Reading the interface of a relaxase minibinder

The binder covered a mostly helical surface of a bacterial relaxase/mobilization nuclease domain protein, where hydrophobic side chains lay beside arginine and lysine. It was a 68-residue chain with two helices. No affinities were measured here: every structure and outcome is a prediction.

Target sequence: MQAVIDGKASTRKPAPERPRPASRRVDLVIDIQERMCQSKGPTYERWAKIYNLRQMAGALQYLLENGLTDYEALAAKTTAADRVHTLAGELQAVEAELDKTGHLMGAVVDYAKTRPVFDGYKTARYSKKYLAQHEGELATYRAARATMNDILAGAKLPKMDALKKSHRELAKKKEALYADYRAAQRQMRELVAVKGNVEHLLGLTDGRENKAQER

Starting binder: EKESDSERKRALLKALEDFMYDYYKLEKKADDGDDDDDDDDDEEEFYEALYRALRRMLLLFFALSRRA

The predicted pose of the binder on its target:
């Protein structure tokens, strides 16, 4: 059969100068029946039908561009999320290192600021009066020491400039990884949308709006 | 055999381009907000024809992978 869309469609010549649309991301079709139950009117229904035609055509264009001529290959690709998982793990590791360097830098600053107060506490022979007068600063000193000890685990404290540089480099790495991660997520969502729109056209979903056509 | 697949692929691309032409006219008509007239029945038939064309194109596309 000529999917030439019957000779009727082929007699309709392009009016605009740009017959092919710009490249678009494929979105999942709208469940029109569900939306009509949410008090949407006939104007919305018409727009949703037209929108859905575009998403289904976009899915078919995606299949052609990516050579996905096998439905089972398409389905298998939507269950394979290796790149998304790899990037998530890398991002998590960089975020953990940023937290560690950030907390270490803060602790070093707090330690330096409160060290004189702690030295005074020692000179006062750890008196209760001195503790009451400087309770906040001594608590900050104690927390800063604990944080430094936990993070360093016996290693030598780097210079503050080196810590700042390392933190900036990690922040740049995080930004790049996050951009890659979001791109990979968008790509996976598009592939899932393509699969869903293909399944809608084939009648493999609940197909509320397509059930009359399947009878 | 491989040339037949290339010809089928080219025909599918042509059909998709023709579909986009007809779709664009449908989208433009809806955007102009003039659809309170008697064209609504013709528009629904036009929508159904485009939907069937997409379904047929998809079935032909998957048949490319089924050739022995």
């Amino acid at each position: 059969m000529q999917a030439v869309i019957d000779g009727k469609a082929s007699t309709r010549k392009p009016a605009p100068e740009r017959p092919r649309p710009a490249s678009r991301r494929v979105d999942l079709v709208i469940d029109i029946q569900e939306r009509m139950c949410q008090s949407k009117g006939p104007t919305y229904e018409r727009w949703a039908k037209i929108y859905n035609l575009r998403q289904m055509a976009g899915a078919l264009q995606y299949l052609l561009e990516n050579g996905l001529t096998d439905y089972e290959a398409l389905a298998a690709k939507t269950t394979a999320a290796d790149r998304v998982h790899t990037l998530a793990g890398e991002l998590q590791a960089v975020e953990a290192e940023l937290d560690k360097t950030g907390h270490l830098m803060g602790a070093v600053v707090d330690y330096a600021k409160t060290r004189p107060v702690f030295d005074g506490y020692k000179t006062a022979r750890y008196s209760k009066k001195y503790l009451a007068q400087h309770e906040g600063e001594l608590a900050t000193y104690r927390a800063a020491r604990a944080t430094m000890n936990d993070i360093l685990a016996g290693a030598k404290l780097p210079k503050m400039d080196a810590l700042k540089k390392s933190h900036r480099e990690l922040a740049k790495k995080k930004e790049a990884l996050y951009a890659d991660y979001r791109a990979a997520q968008r790509q996976m969502r598009e592939l899932v949308a393509v699969k869903g729109n293909v399944e809608h056209l084939l009648g493999l979903t609940d197909g509320r709006e397509n059930k009359a056509q399947e009878r | 055999e491989k040339e037949s697949d290339s010809e089928r692929k080219r025909a599918l691309l042509k059909a998709l381009e023709d579909f986009m032409y007809d779709y664009y006219k449908l989208e433009k008509k809806a955007d102009d907000g003039d659809d309170d007239d008697d064209d609504d029945d013709d528009e629904e038939e036009f929508y159904e024809a485009l939907y069937r064309a997409l379904r047929r194109m998809l079935l032909l596309f998957f048949a490319l992978s089924r050739r022995a």

Each candidate added mutations to the parent sequence, the best design up to that point, and was compared with it. Mutations always refer to the binder.

1. F19Y with Y51H probably impaired binding severely. In helix 1, F19 had packed on target L53 and A57; in helix 2, Y51 had met target M56 and L201. Both replacements brought more polarity to hydrophobic sites, a plausible cost, but the candidate could not be placed reliably.

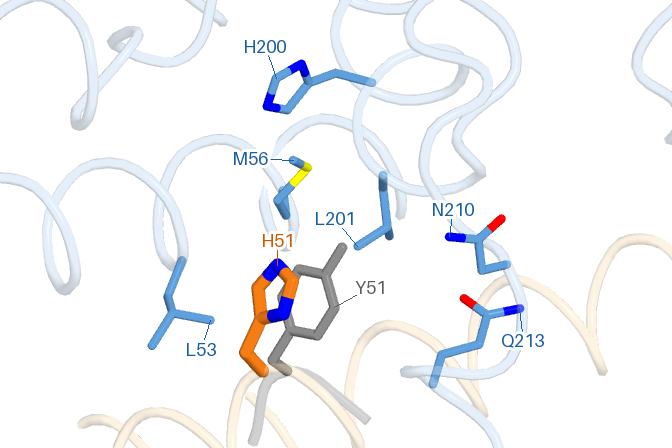
Y51H near target M56 and L201, with the old side chain gray, the new orange and target residues blue. These views use one predicted model apiece and draw its polar contacts as dashes; the text follows the consensus of the predictions, so the two can differ.

2. Computationally, the binder carrying F19Y and Y21F bound far less favorably than the parent sequence. Y21, in helix 1, had touched target K13, and the new contacts were uncertain. The recurrence of F19Y suggested that a hydroxyl suited the patch at target L53 poorly, without proving it.

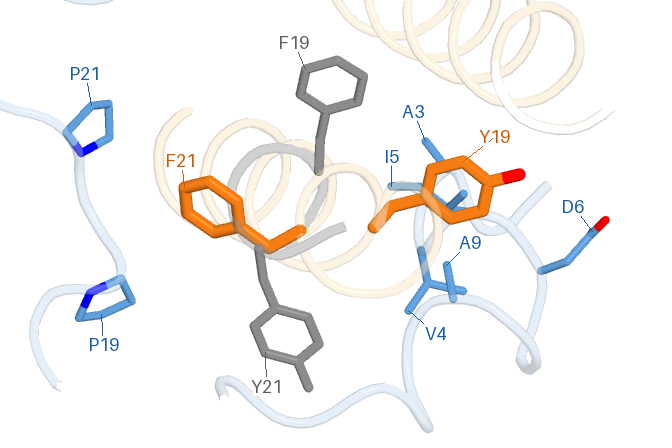
Y21F and F19Y laid onto the earlier pose, with target V4, I5, P19 and P21.

3. Predicted binding with E43M and R56I worsened sharply. In helix 2, E43 had formed a salt bridge with target R46, while R56 had no lasting partner. Two charges were removed, but without a dependable model the cause remained open.

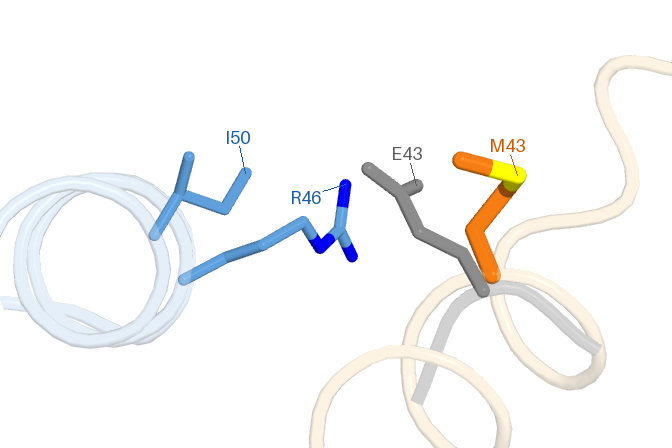
E43M with target R46 and I50.

4. With L26K and A30E, the binder was expected to hold the target much less firmly. In helix 1, L26 had rested on target I50 and A30 had grazed it. No trustworthy arrangement emerged; charged groups may have been unwelcome beside that isoleucine.

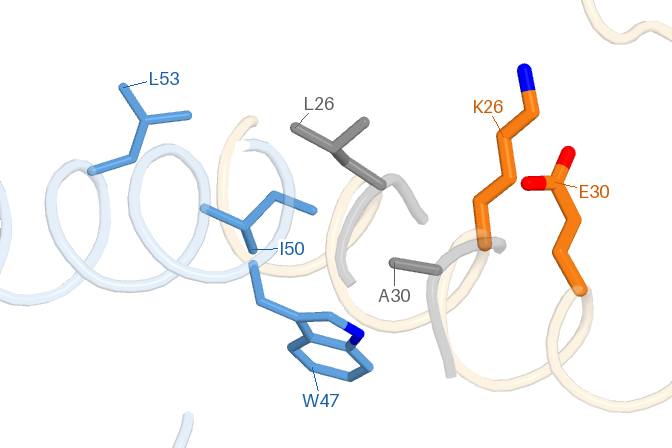
A30E and L26K laid onto the earlier pose, with target W47, I50 and L53.

5. The Y47Q and F62I variant showed a large loss of predicted affinity. In helix 2, Y47 had covered target K49 and L53, while F62 had lain among target L63, T69, Y71, V198 and L202. The candidate's position was unresolved, but smaller side chains probably could not replace those broad rings.

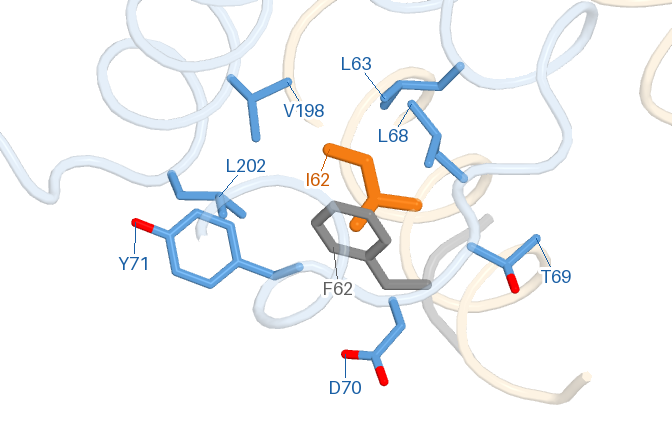
F62I laid onto the earlier pose, with target L63, Y71, V198 and L202.

6. R56K and L58I came next, giving a much looser predicted binder. R56 had lacked a regular contact, whereas L58 had nestled against target L60, V198, L201 and L202. Isoleucine branches nearer the backbone and may have fitted poorly, though the model was too uncertain to show it.

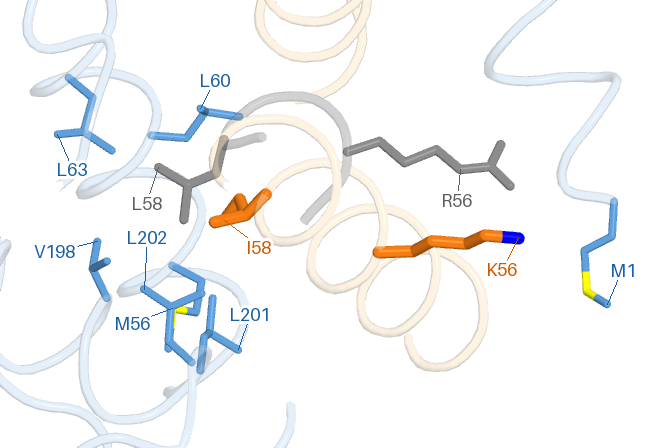
L58I and R56K with target L60, V198, L201 and L202.

7. Y21T with D22W probably weakened binding greatly. The binder shifted, position 21 lost its contact with target K13, and W22, like the aspartate before it, found no stable partner. The added bulk supplied no new packing to offset that loss.

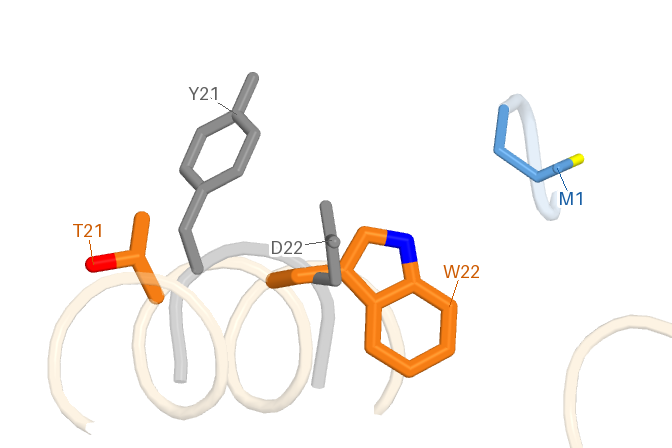
Y21T and D22W with target M1, the old binder laid onto the new pose.

8. In the calculations, the binder carrying F19H and D35E compared very unfavorably with the parent sequence. D35, in the connecting loop, had paired with target R46. Glutamate kept that charge, whereas histidine made position 19 more polar. The latter seemed the likelier liability, although the new contacts could not be established.

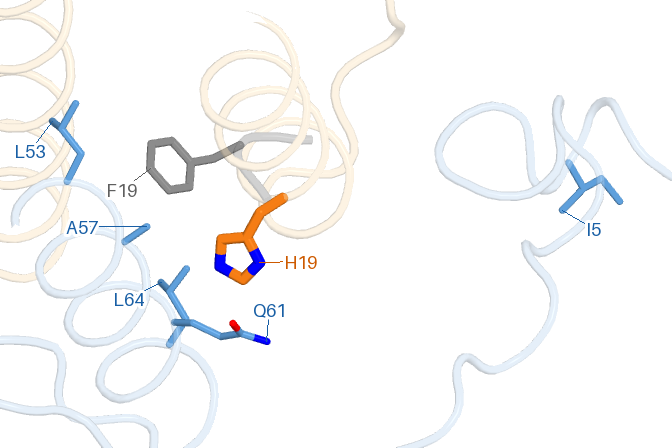
F19H with target L53, A57 and Q61.

9. Modelled binding with A30K and E44D deteriorated steeply. E44, in helix 2, had formed a salt bridge with target K49. Aspartate might have fallen short of it, and lysine put a long, charged side chain near target I50. Neither idea could be checked, since the binder's placement was unreliable.

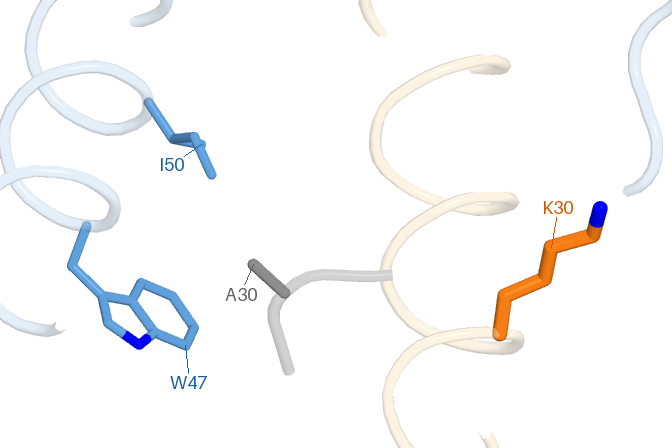
A30K laid onto the earlier pose, with target W47 and I50.

10. With L16I and F19L, the binder was predicted to grip less firmly. It moved, and position 16 in helix 1 traded target A57 and Q61 for target L60 and L64. L19 lost the contacts with target L53 and A57, suggesting that hydrophobicity without the ring's shape was insufficient.

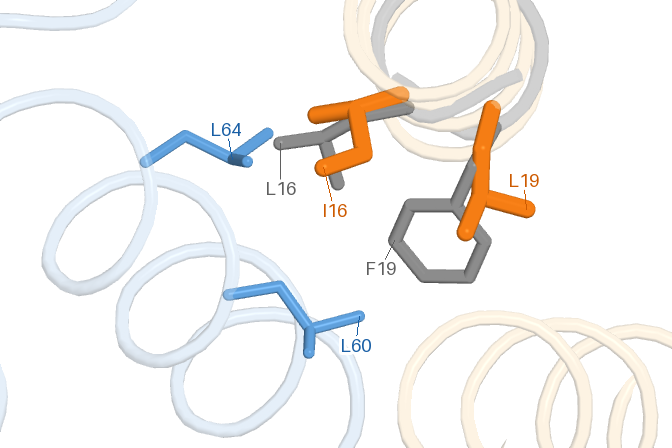
L16I and F19L with target L60 and L64, the old binder laid onto the new pose.

11. The L13Q and D40A variant gained predicted affinity and became the parent sequence. In helix 1, Q13 only brushed target L64, where leucine had packed. Position 40 had no persistent contact before or after. Target L60 gained binder L16 as a partner and lost binder M57. These contacts did not explain the gain, though alanine may have steadied helix 2.

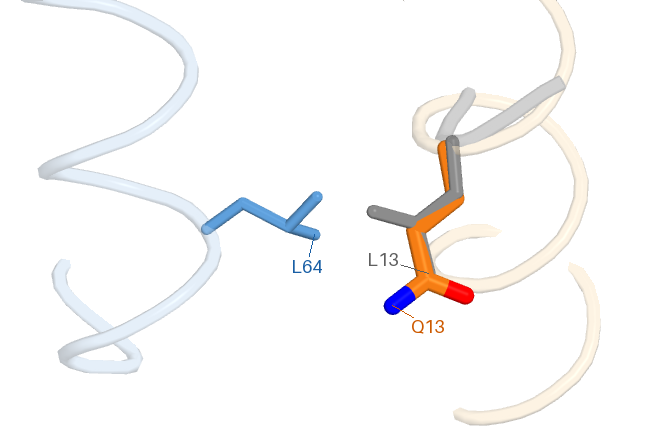
L13Q beside target L64.

12. M20F and F62V were evaluated together, and the modelled binder was far looser than the new parent sequence. In helix 1, F20 packed on target A57 and Q61, where methionine had only skimmed A57. However, V62 lost phenylalanine's contacts with target L63, T69, D70, Y71 and V198. The binder shifted, and its E27 left target I50. Vacating the site at position 62 probably outweighed the added packing.

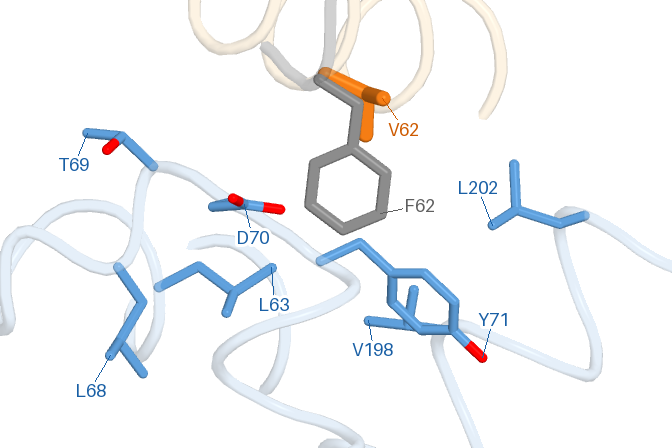
F62V with target L63, T69, D70, Y71 and V198.

13. K9R with L54P probably damaged binding badly. K9, in helix 1, had just reached target L64, while L54 had packed on target M56, A57 and L201. No credible complex was obtained. Proline lacks the backbone hydrogen-bond donor that a helix needs, so disruption of helix 2 was a reasonable inference.

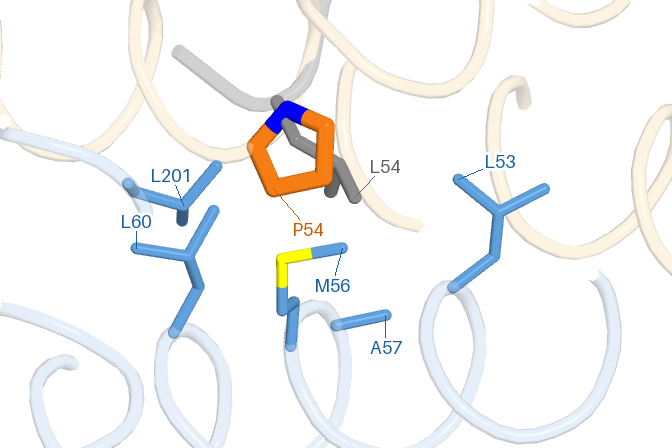
L54P laid onto the earlier pose, with target M56, A57 and L201.

14. Computationally, the binder carrying Y47D and S65A bound much less well. S65, just beyond helix 2, had donated or accepted a hydrogen bond at the backbone of target T69. Alanine lacked its hydroxyl, and aspartate offered little to replace tyrosine's cover of target K49 and L53. Either could have mattered; the new geometry was doubtful.

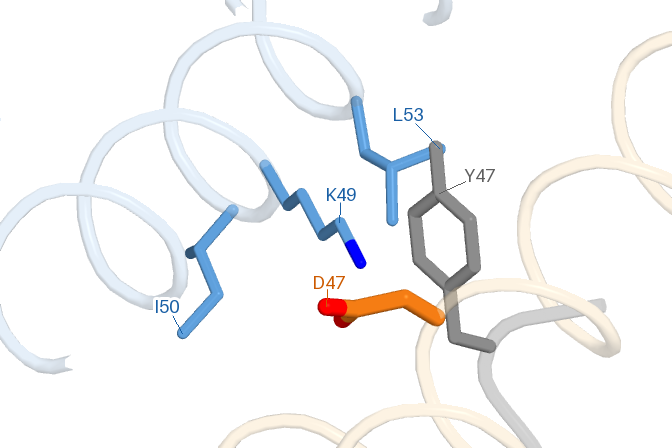
Y47D with target K49, I50 and L53.

15. Predicted binding with Y23F and A30D worsened. In helix 1, F23 kept the packing on target I50, L53 and R54 but lost tyrosine's hydrogen bond to the I50 backbone. D30 made a salt bridge with target R46, and binder E27 made one with target R54. Exposed ion pairs often contribute little, and these may not have repaid the lost bond.

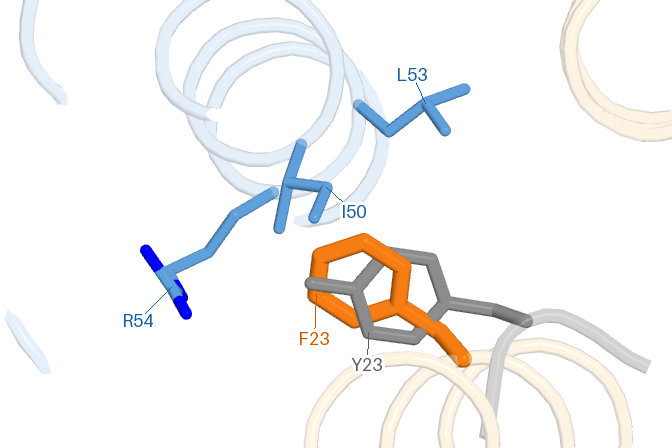
Y23F with target I50, L53 and R54.

16. With R56G and L64V, the binder was expected to hold the target about as firmly, and the parent sequence was retained. Neither position 56 in helix 2 nor position 64 just beyond it engaged the target consistently, before or after. Arginine therefore seemed dispensable at 56.

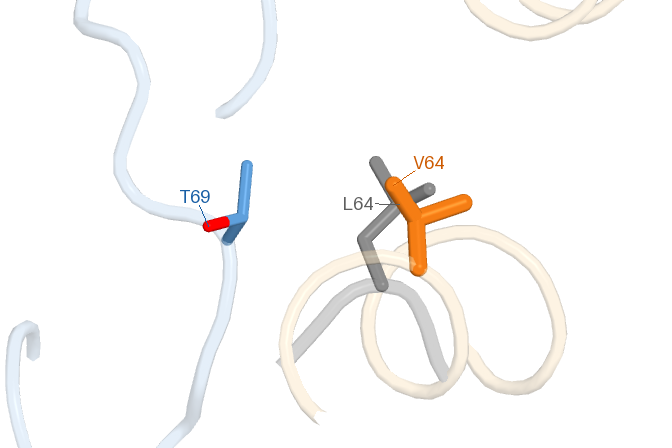
L64V near target T69.

17. The M20Y and E43I variant rose in predicted affinity and became the parent sequence. Y20 packed on target A57, which methionine had scarcely reached. I43 gave up the salt bridge but still lay against target R46. As the binder shifted, its M57 regained target L60 and its F61 left target L64. Better packing may have driven the gain, but neither mutation was tested alone.

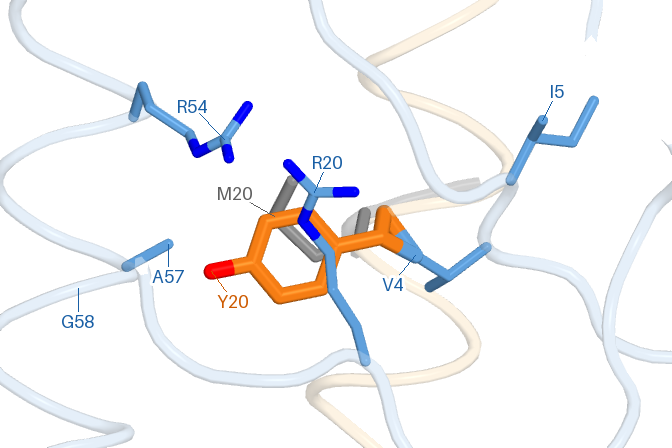
M20Y with target R54, A57 and G58, the old binder laid onto the new pose.

18. L16H and F61M were assessed together, yielding a looser predicted binder. H16 hydrogen-bonded to the backbone of target A57 and kept target Q61, but lost target L60. In helix 2, M61 added target L60 and L64 to phenylalanine's contacts with L63 and T69. The binder moved, its R55 packed on target L201, and its K9 left target L64. Burying polar histidine or replacing a rigid ring may have cost more than the new contacts returned.

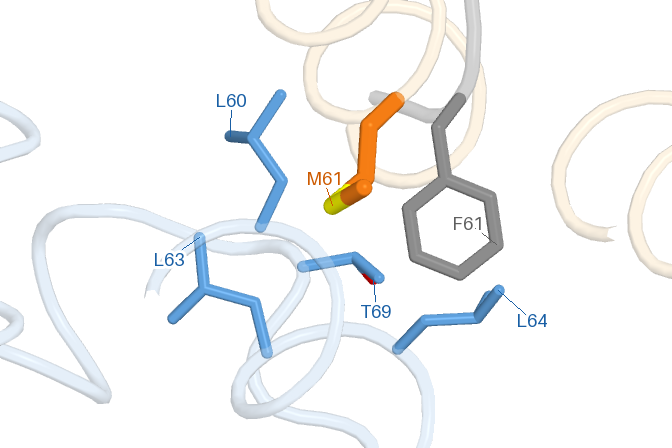
F61M with target L60, L63, L64 and T69, the old binder laid onto the new pose.

The best design was candidate 17, carrying L13Q, D40A, M20Y and E43I. Its interface was modelled with confidence, and it was predicted to bind far better than the start.

Final binder: EKESDSERKRALQKALEDFYYDYYKLEKKADDGDDDDDDADDIEEFYEALYRALRRMLLLFFALSRRA

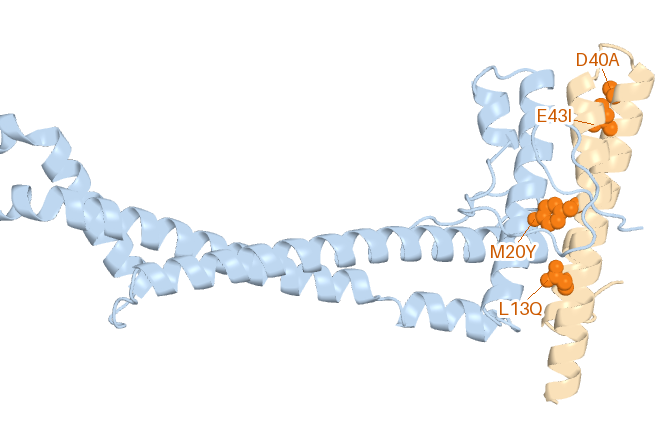
The final complex, with the target pale blue, the binder pale orange and side chains differing from the start as orange spheres.

Because mutations came in pairs, the lessons for single positions remained inferences. The predictions favored a continuous hydrophobic face. On helix 1, binder L16, F19 and L26 covered the target from I50 to Q61, Y20 added a ring at target A57, and Y23 combined packing with a backbone hydrogen bond. On helix 2, they favored aromatic rings at 47, 51, 61 and 62, with leucines at 54 and 58 against target L60 and L201.

At the edge, the preferred design kept binder E44 paired with target K49, but needed no salt bridge from position 43. The predictions argued against polar replacements in the hydrophobic face, smaller side chains at 19, 47 or 62, charge at 26 or 30, and proline within helix 2.